# Tuning a minibinder against biotin carboxyl carrier protein

The target, biotin carboxyl carrier protein of bacterial acetyl-CoA carboxylase: MSNEFTVEQLQELIKCAAENKIGEFLYEDENVKLRIRGPQTAALPVVPVQTEAAALAAQAAVQPQAAAPAQEEKPAGNAIVSPIVGTFYAAPGPDKDPFVKVGQHIAEGDIVFIIESMKVMNEVPADKSGTVVEILVENGEGVEFGQPILRLE

The starting design, a 70-residue minibinder: SELARIRRRVRRLRRLVYILDKLIDHVDEMMEKDPGDEYLKYMRMDMAFSLKRAQKRLQAAEAEEARLAN

This is the structural model for those sequences.
């Protein structure tokens, strides 16, 4: 006899929240407060306009397809790589500023990203210094051992 | 009492950790069926950081409980 939702009920609510793209899920009872956020979609959007503009810009800006081979031109020598298999996170939390951004100079020893493996967060220090010219993966993307993450110059 | 308060906090944190662990497992199952769903990736990220925070708080609360119980 409980006035609280079971884990199975919460799992069903999370499934519903994901199917409906809910921006925030908050649950609280006498024993627990749980807050889970999805990507913040402005309750409004202009998604169709931005989507079509992005498609049209891609056609009009055929010049950027030269950047499309960034993965194929990964220089073996000047990148910070993932030390383990896992999930890449650019920031120390979903609301936080990224550790690094394009154009930023980093020094050896600086924490530059997180790789999460088996629910354990592993802060990765830079093993060399340089200026970040490209971030090769996106938040929440799976990465492999040795996969280049930050391209430096 | 202070001991009763910390014991309630420990129980609440243990429940939170348990719930987050199971919700992450569920989202991982959903992501296997729908790879590349950006909403699920973000939600999983938020849960994973919340779990780390809850685990750290739980360890601190358990240490305080042990101190007060002895």
């Amino acid at each position: 006899m409980s006035n609280e939702f079971t884990v199975e009920q919460l799992q069903e609510l999370i499934k519903c929240a994901a199917e409906n793209k809910i921006g925030e899920f908050l649950y609280e009872d006498e024993n627990v407060k749980l807050r889970i956020r999805g990507p913040q979609t402005a309750a409004l959007p202009v998604v169709p306009v931005q989507t079509e503009a992005a498609a049209l810009a891609a056609q009009a800006a055929v010049q950027p397809q030269a950047a499309a081979p960034a993965q194929e031109e990964k220089p073996a020598g000047n990148a910070i790589v993932s030390p383990i298999v896992g999930t890449f996170y650019a920031a120390p939390g979903p609301d936080k500023d990224p550790f690094v951004k394009v154009g930023q100079h980093i020094a050896e020893g600086d924490i530059v990203f997180i790789i999460e493996s088996m629910k354990v967060m592993n802060e990765v220090p830079a093993d060399k210094s340089g200026t970040v010219v490209e971030i090769l993966v996106e938040n929440g993307e799976g990465v492999e051992f040795g996969q280049p993450i930050l391209r430096l110059e | 009492s202070e001991l009763a308060r910390i014991r309630r906090r420990v129980r609440r944190l243990r429940r939170l950790v348990y719930i987050l662990d199971k919700l992450i497992d569920h989202v991982d199952e959903m992501m296997e069926k729908d790879p590349g769903d950006e909403y699920l990736k973000y939600m999983r990220m938020d849960m994973a950081f919340s779990l780390k925070r809850a685990q750290k708080r739980l360890q601190a609360a358990e240490a305080e409980e042990a101190r007060l119980a002895n």

The site has two sides. On one, a target helix bearing Leu10, Gln11 and Ile14 joins a strand bearing Leu34, Ile36 and Arg37. On the other, target Tyr89, Pro92, Gly93, Pro94, Ile114 and Met121 form a largely nonpolar patch, with Glu116 and Lys119 nearby. The binder meets this surface with two helices.

Every structure and every effect on binding here is computed, a model's judgment of the interface rather than a measurement. Each step makes replacements in the running best binder, initially the starting design.

## The Tyr89 patch and the Ile14 surface

Step 1 is p.Lys22Gln/p.Phe49Trp. Binder Lys22, on the first helix, touches target Val7 and hydrogen-bonds through its backbone to target Gln11. Binder Phe49, on the second, covers the Tyr89 patch. Should the pair be adopted, the target is predicted to be held more weakly, so it is dropped. The variant cannot be placed reliably, leaving its contacts unknown. Tryptophan may be too bulky for the patch, though either replacement could be responsible.

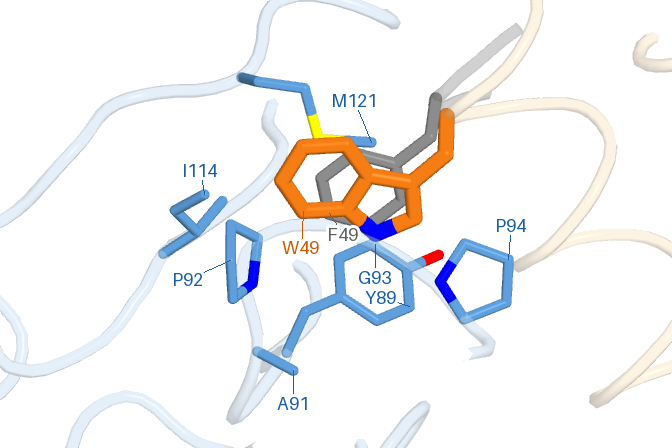
The p.Phe49Trp replacement beside target Tyr89, Pro94 and Met121, with the old side chain gray, the new one orange and target residues blue. The close-ups each come from a single predicted structure, whose polar contacts are dashed; the text follows the consensus of the predictions, so the two can differ.

Step 2 is p.Asp21Gln/p.Met47Tyr. Binder Asp21 forms a salt bridge with target Lys119, and binder Met47 rests against target Ile14 and Ile36. The double replacement sharply reduces predicted affinity and is discarded. No dependable arrangement of the complex emerges. Plausibly, glutamine gives up a useful charge, or a rigid tyrosine cannot fit where methionine bends.

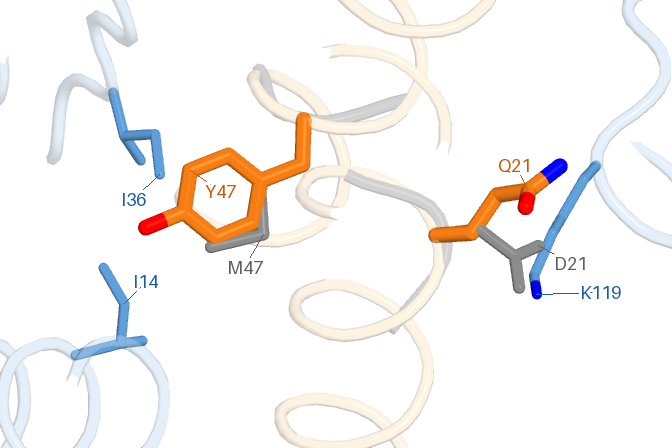
The p.Asp21Gln/p.Met47Tyr variant, laid onto the earlier design's position, with target Ile14, Ile36 and Lys119.

## Polar contacts around the site

Step 3 is p.Arg12Lys/p.His26Phe, both on the first helix. Binder Arg12 touches target Asn31, while binder His26 lies against target Gln11 and hydrogen-bonds to its backbone. With this pair, the modelled association seems to hold, and the starting design stays. Lys12 keeps its neighbor and bonds to the backbone of target Glu30. Phe26 touches target Gln11 and Lys15, but binder positions 22 and 26 lose their hydrogen bonds to Gln11. Gains and losses may cancel.

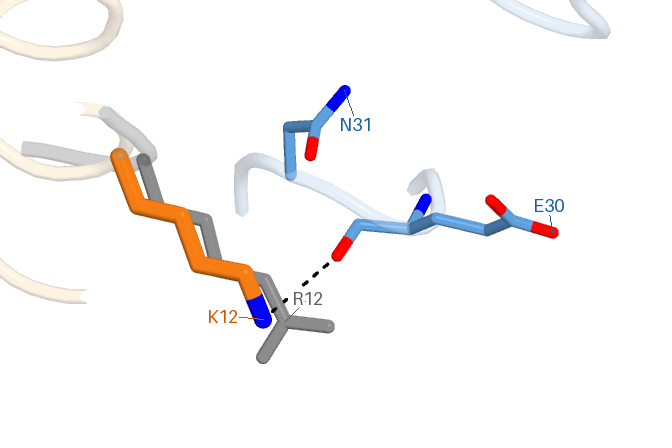
The p.Arg12Lys replacement beside target Glu30 and Asn31.

Step 4 is p.Arg11Lys/p.Leu20Ala/p.Lys22Ala/p.Arg44Lys. In the binder, Arg11 has no lasting partner, Leu20 touches target Leu34, Lys22 meets target Val7 and Gln11, and Arg44 pairs with target Glu116. In the prediction, the variant performs far worse than the running best and is set aside. Its placement is too uncertain to read contacts from. Both new lysines conserve charge, so lost packing at the alanines is a reasonable but unproven suspect.

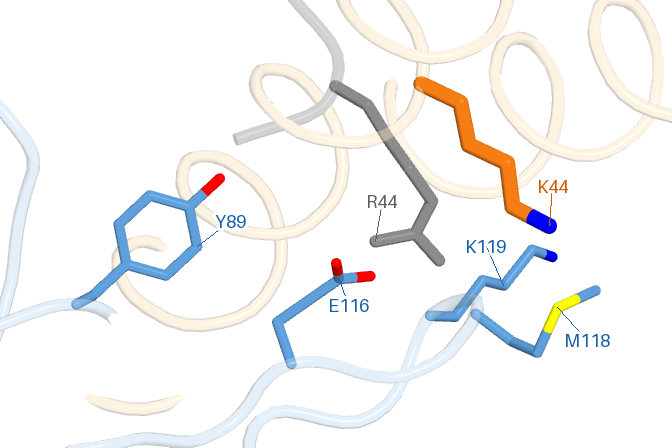
The p.Arg44Lys replacement with target Tyr89, Glu116, Met118 and Lys119.

## Around target Met121

Step 5 is p.Lys52His, at a second-helix position that leans on target Met121. The variant is predicted to engage the target more strongly than the running best does, and takes its place. His52 touches the same methionine, so the contacts do not explain the gain. A compact, mostly neutral ring may suit that nonpolar neighbor better than a flexible, charged chain.

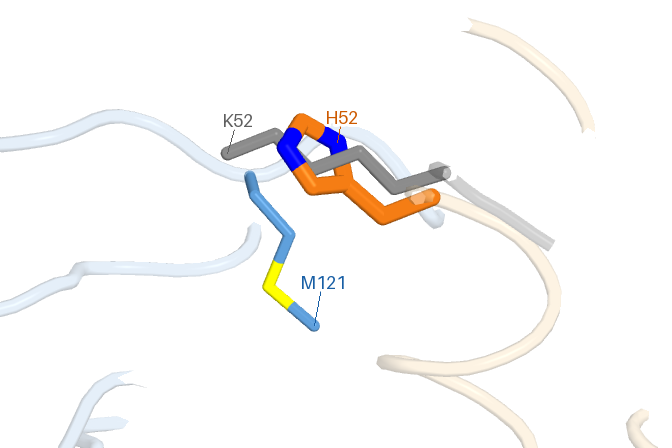
The p.Lys52His replacement next to target Met121.

Step 6 is p.Arg12Ala/p.Phe49Leu. Binder Arg12 now bonds to the backbone of target Glu30 as well as touching Asn31, and binder Phe49 spans the Tyr89 patch. Should these be adopted, the expected hold on the target is weaker, so neither is kept. Ala12 loses the hydrogen bond. Leu49 retains target Tyr89, Gly93 and Pro94 but misses Pro92, Ile114 and Met121. Leucine probably covers too little of the patch, although the alanine may share the blame.

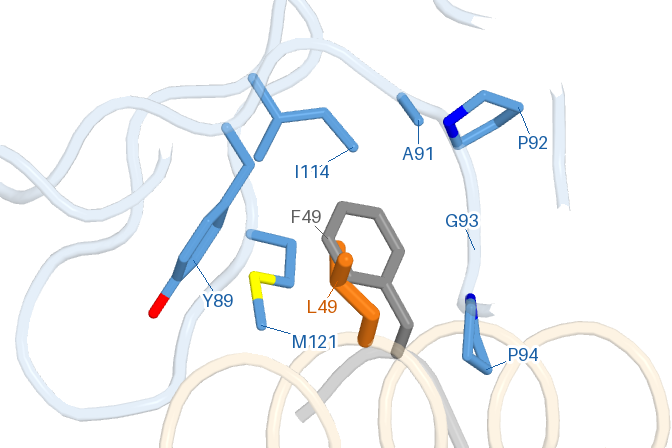
The p.Phe49Leu replacement among target Tyr89, Pro92, Pro94, Ile114 and Met121.

## The Gln11 helix and the flanks of the site

Step 7 is p.His26Thr/p.Asp37Ser. Binder His26 bonds to the backbone of target Gln11, and Asp37, in the binder's connecting loop, forms a salt bridge with target Lys21. The pair enhances predicted affinity and is carried forward. Thr26 hydrogen-bonds to target Gln11 and touches Lys15, while Ser37 has no regular partner. Binder Met30 gains target Ala18, and binder Met47 loses target Ile14. Smaller side chains may let the helices settle differently, and the loop's salt bridge appears dispensable here.

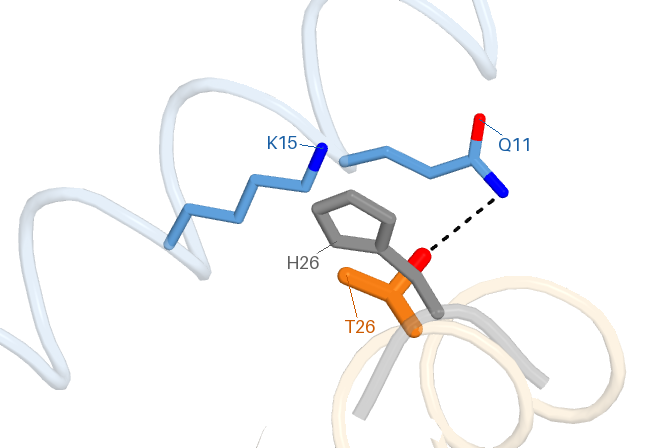
The p.His26Thr replacement with target Gln11 and Lys15.

Step 8 is p.Arg12Lys/p.Thr26Ala/p.Ala48Phe/p.His52Phe. In the binder, Arg12 meets target Glu30 and Asn31, and Thr26 meets target Gln11 and Lys15. Ala48 only grazes target Tyr89, Glu116 and Met121, and His52 rests on that methionine. With these replacements, the computed association seems unchanged, and the running best stays. Phe48 now lies against all of alanine's neighbors plus target Lys119 and Val120. Ala26 loses its hydrogen bond, while Lys12 and Phe52 keep their partners. The added surface may be offset by that lost bond, or simply be worth little.

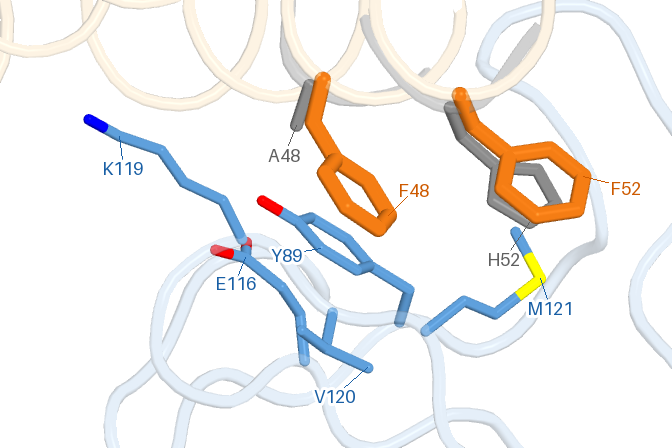
The p.Ala48Phe/p.His52Phe replacements with target Tyr89, Glu116, Lys119, Val120 and Met121.

Step 9 is p.Tyr39Ser/p.Tyr42His, early in the second helix. Binder Tyr39 sits among target Ala18, Lys21, Ile22, Gly38 and Pro39, bonding to the Ile22 backbone. Binder Tyr42 lies over target Arg37, Gly38, Pro39 and Pro94. As modelled, the variant performs worse than the running best and is dropped. Ser39 reaches only target Pro39. His42 gains a bond to the backbone of target Arg37 but loses Pro94. The likely cost is the space tyrosine fills at position 39, though that replacement is not tested alone.

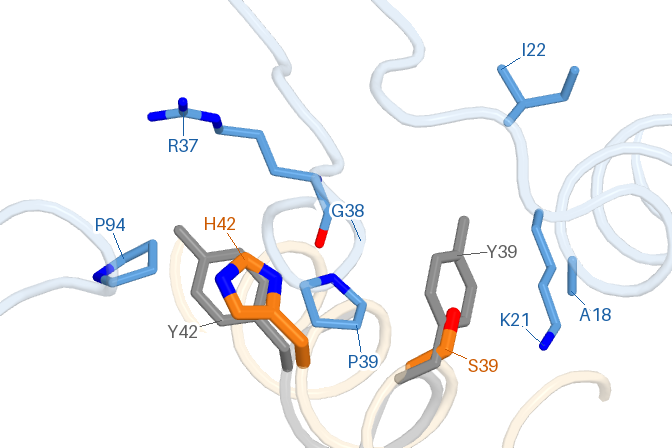
The p.Tyr39Ser/p.Tyr42His replacements with target Ala18, Ile22, Arg37, Pro39 and Pro94.

## Between the target's helix and strand

Step 10 is p.Leu23Gln. Binder Leu23, on the first helix, nestles against target Leu10, Gln11 and Ile14. The variant is predicted to engage the target less strongly than the running best does, and is not retained. Gln23 touches the same residues, which points to chemistry rather than reach. An amide among nonpolar neighbors probably gives up water without finding hydrogen bonds in return.

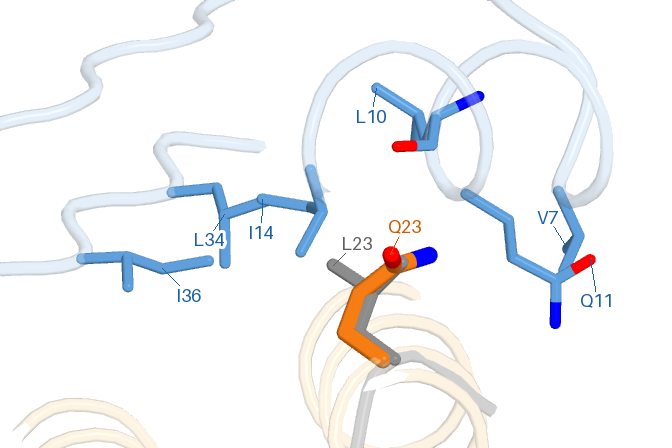
The p.Leu23Gln replacement with target Leu10, Gln11, Ile14, Leu34 and Ile36.

Step 11 is p.Met31Arg/p.Ser50Asn. Binder Met31 has no consistent target contact, and binder Ser50 just brushes target Arg35. Should the pair be adopted, the target is expected to be held more tightly, and this becomes the running best. Asn50 hydrogen-bonds to the backbone of target Arg35, while Arg31 remains without a partner. Binder Thr26 and Met47 also pick up target Ile14. Asparagine's longer reach to the strand is a plausible cause, but an indirect contribution from arginine cannot be excluded.

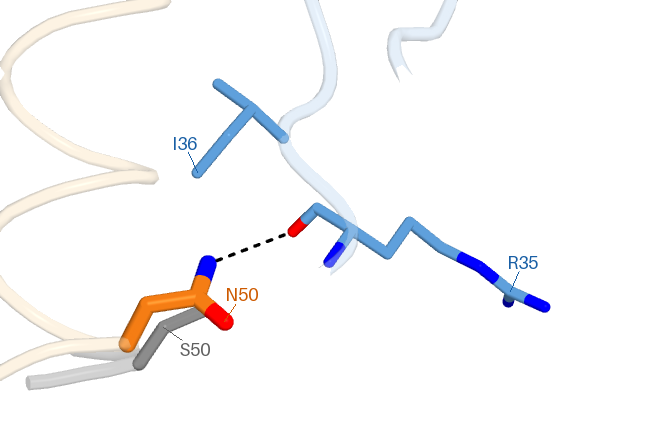
The p.Ser50Asn replacement beside target Arg35 and Ile36.

## The Pro94 loop and the Val32 edge

Step 12 is p.Lys22Leu/p.Phe49Asp. Binder Lys22 meets target Val7 and Gln11, and binder Phe49 occupies the Tyr89 patch. These replacements greatly reduce computed affinity and are rejected. Leu22 preserves lysine's contacts, whereas Asp49 touches only target Gly93. Position 49 is therefore the likelier cause, since a short, charged side chain leaves nonpolar surface uncovered and is costly to bury.

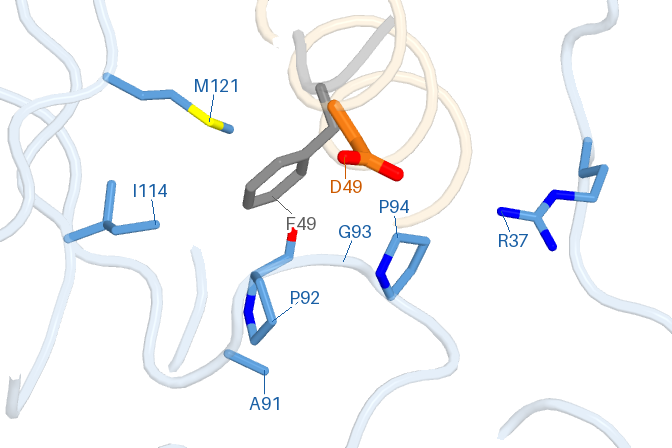
The p.Phe49Asp replacement with target Pro92, Gly93, Pro94, Ile114 and Met121.

Step 13 is p.Arg15Ile/p.Met45Leu. Binder Arg15 lies against target Val32, and binder Met45 against target Tyr89 and Pro94. With this pair, the modelled association seems to deteriorate, so the running best stands. Both new residues keep those neighbors, and Ile15 adds target Asn31, while binder Met47 loses target Ile14. The contacts give no clear explanation. Arginine's charge may matter, as it pairs with target Glu4 and Asp29 in the starting design.

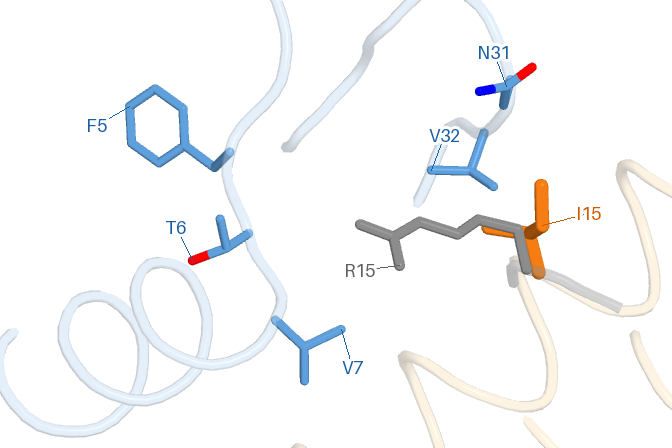
The p.Arg15Ile replacement near target Phe5, Asn31 and Val32.

## Leu10, Ile36 and Lys119 of the target

Step 14 is p.Leu23Ser/p.Asp25Trp. Binder Leu23 contacts target Leu10, Gln11 and Ile14, and binder Asp25 forms a salt bridge with target Lys119. The variant is predicted to perform far worse than the running best and is discarded. Ser23 scarcely reaches target Leu10 and Ile14, and Trp25 only skims the lysine. Losing nonpolar packing and a charge pair together probably accounts for the large drop.

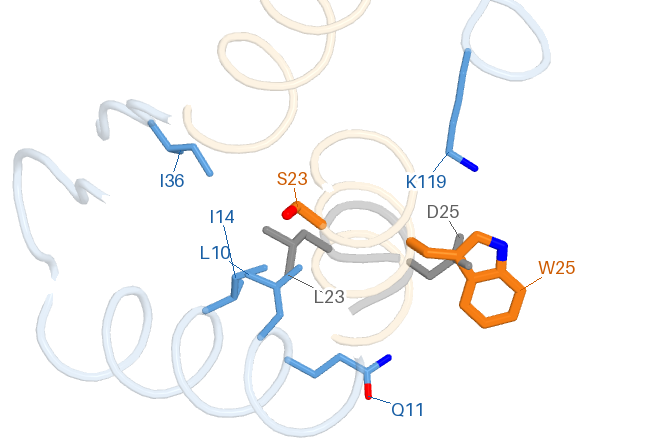
The p.Leu23Ser/p.Asp25Trp replacements with target Leu10, Gln11, Ile14 and Lys119.

Step 15 is p.Leu23Phe/p.Met47Ile/p.Gln55Arg/p.Lys56Arg. In the binder, Leu23 meets target Leu10, Gln11 and Ile14, and Met47 meets target Ile14 and Ile36. Gln55 grazes target Lys119, and Lys56 has no stable partner. In the model, the variant engages the target more strongly than the running best does, and is carried forward. Phe23 keeps leucine's contacts and extends to target Phe25, Leu34 and Ile36. Ile47 touches only target Ile36, Arg55 bonds to the backbone of target Lys119, and Arg56 stays free. The ring may fill the space between helix and strand more completely, but no single replacement can claim the gain.

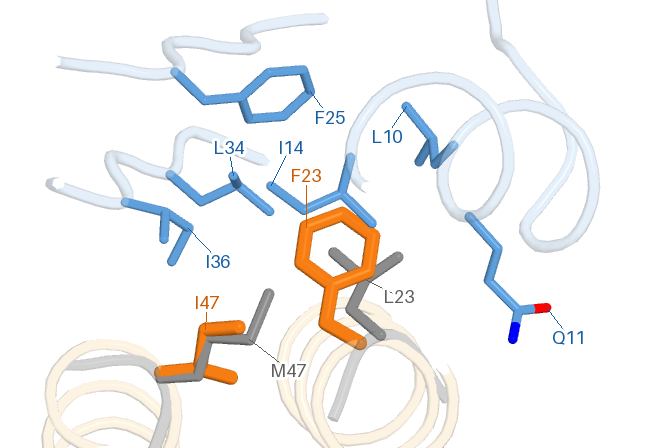
The p.Leu23Phe/p.Met47Ile replacements with target Leu10, Ile14, Phe25, Leu34 and Ile36.

Step 16 is p.Leu20Gly. Binder Leu20, on the first helix, by now makes only glancing contact with target Ile36. Should glycine be adopted, the predicted hold on the target is far weaker, so leucine stays. Gly20 has no persistent contact, and binder Ile19 loses target Val32. So little lost contact hardly explains the drop. Leucine's bulk probably supports the binder's own packing, which would also fit the alanine in step 4, and glycine may additionally loosen the helix.

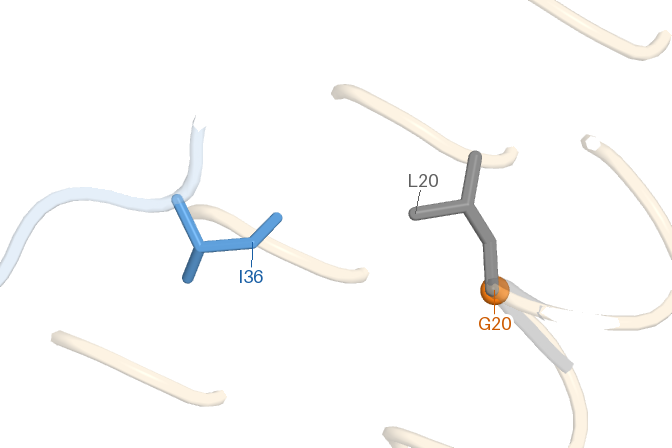
The p.Leu20Gly replacement beside target Ile36.

## The whole interface

The best design overall comes from step 15 and is predicted to bind far better than the start. It carries p.Leu23Phe/p.His26Thr/p.Met31Arg/p.Asp37Ser/p.Met47Ile/p.Ser50Asn/p.Lys52His/p.Gln55Arg/p.Lys56Arg, and its interface is modelled with confidence.

Its sequence: SELARIRRRVRRLRRLVYILDKFIDTVDEMREKDPGSEYLKYMRMDIAFNLHRARRRLQAAEAEEARLAN

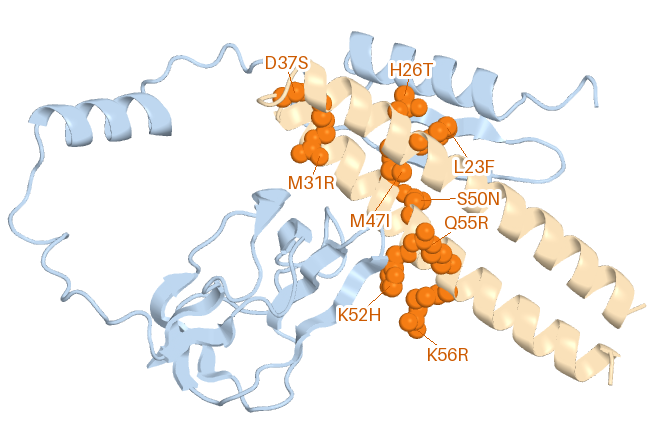
The final complex, with the target pale blue, the binder pale orange and side chains that differ from the start as orange spheres.

The predictions favor a nonpolar anchor on each side of the site: binder Phe23 between the target's helix and strand, and binder Phe49 on the Tyr89 patch. Variants with polar residues at either position fare worse, as do those with leucine or tryptophan at 49, although that position is never changed alone. They also favor keeping binder Tyr39 and Tyr42 against the target's Pro39 loop, and binder Leu20 despite its slight contact.

Around these anchors, the favored binder has histidine at 52 and a medium-sized nonpolar residue at 47. Its Thr26 bonds to target Gln11, and its Arg15, Asn50 and Arg55 bond to target backbone. Its charges complement the target's: Asp21 and Asp25 face target Lys119, Arg44 faces target Glu116, and Asp46 faces target Arg37. Most of these preferences rest on combined replacements or modelled contacts alone. The predictions argue against shrinking the anchors, burying polar groups in nonpolar patches, placing glycine at position 20, or assuming that extra contact by itself improves a design.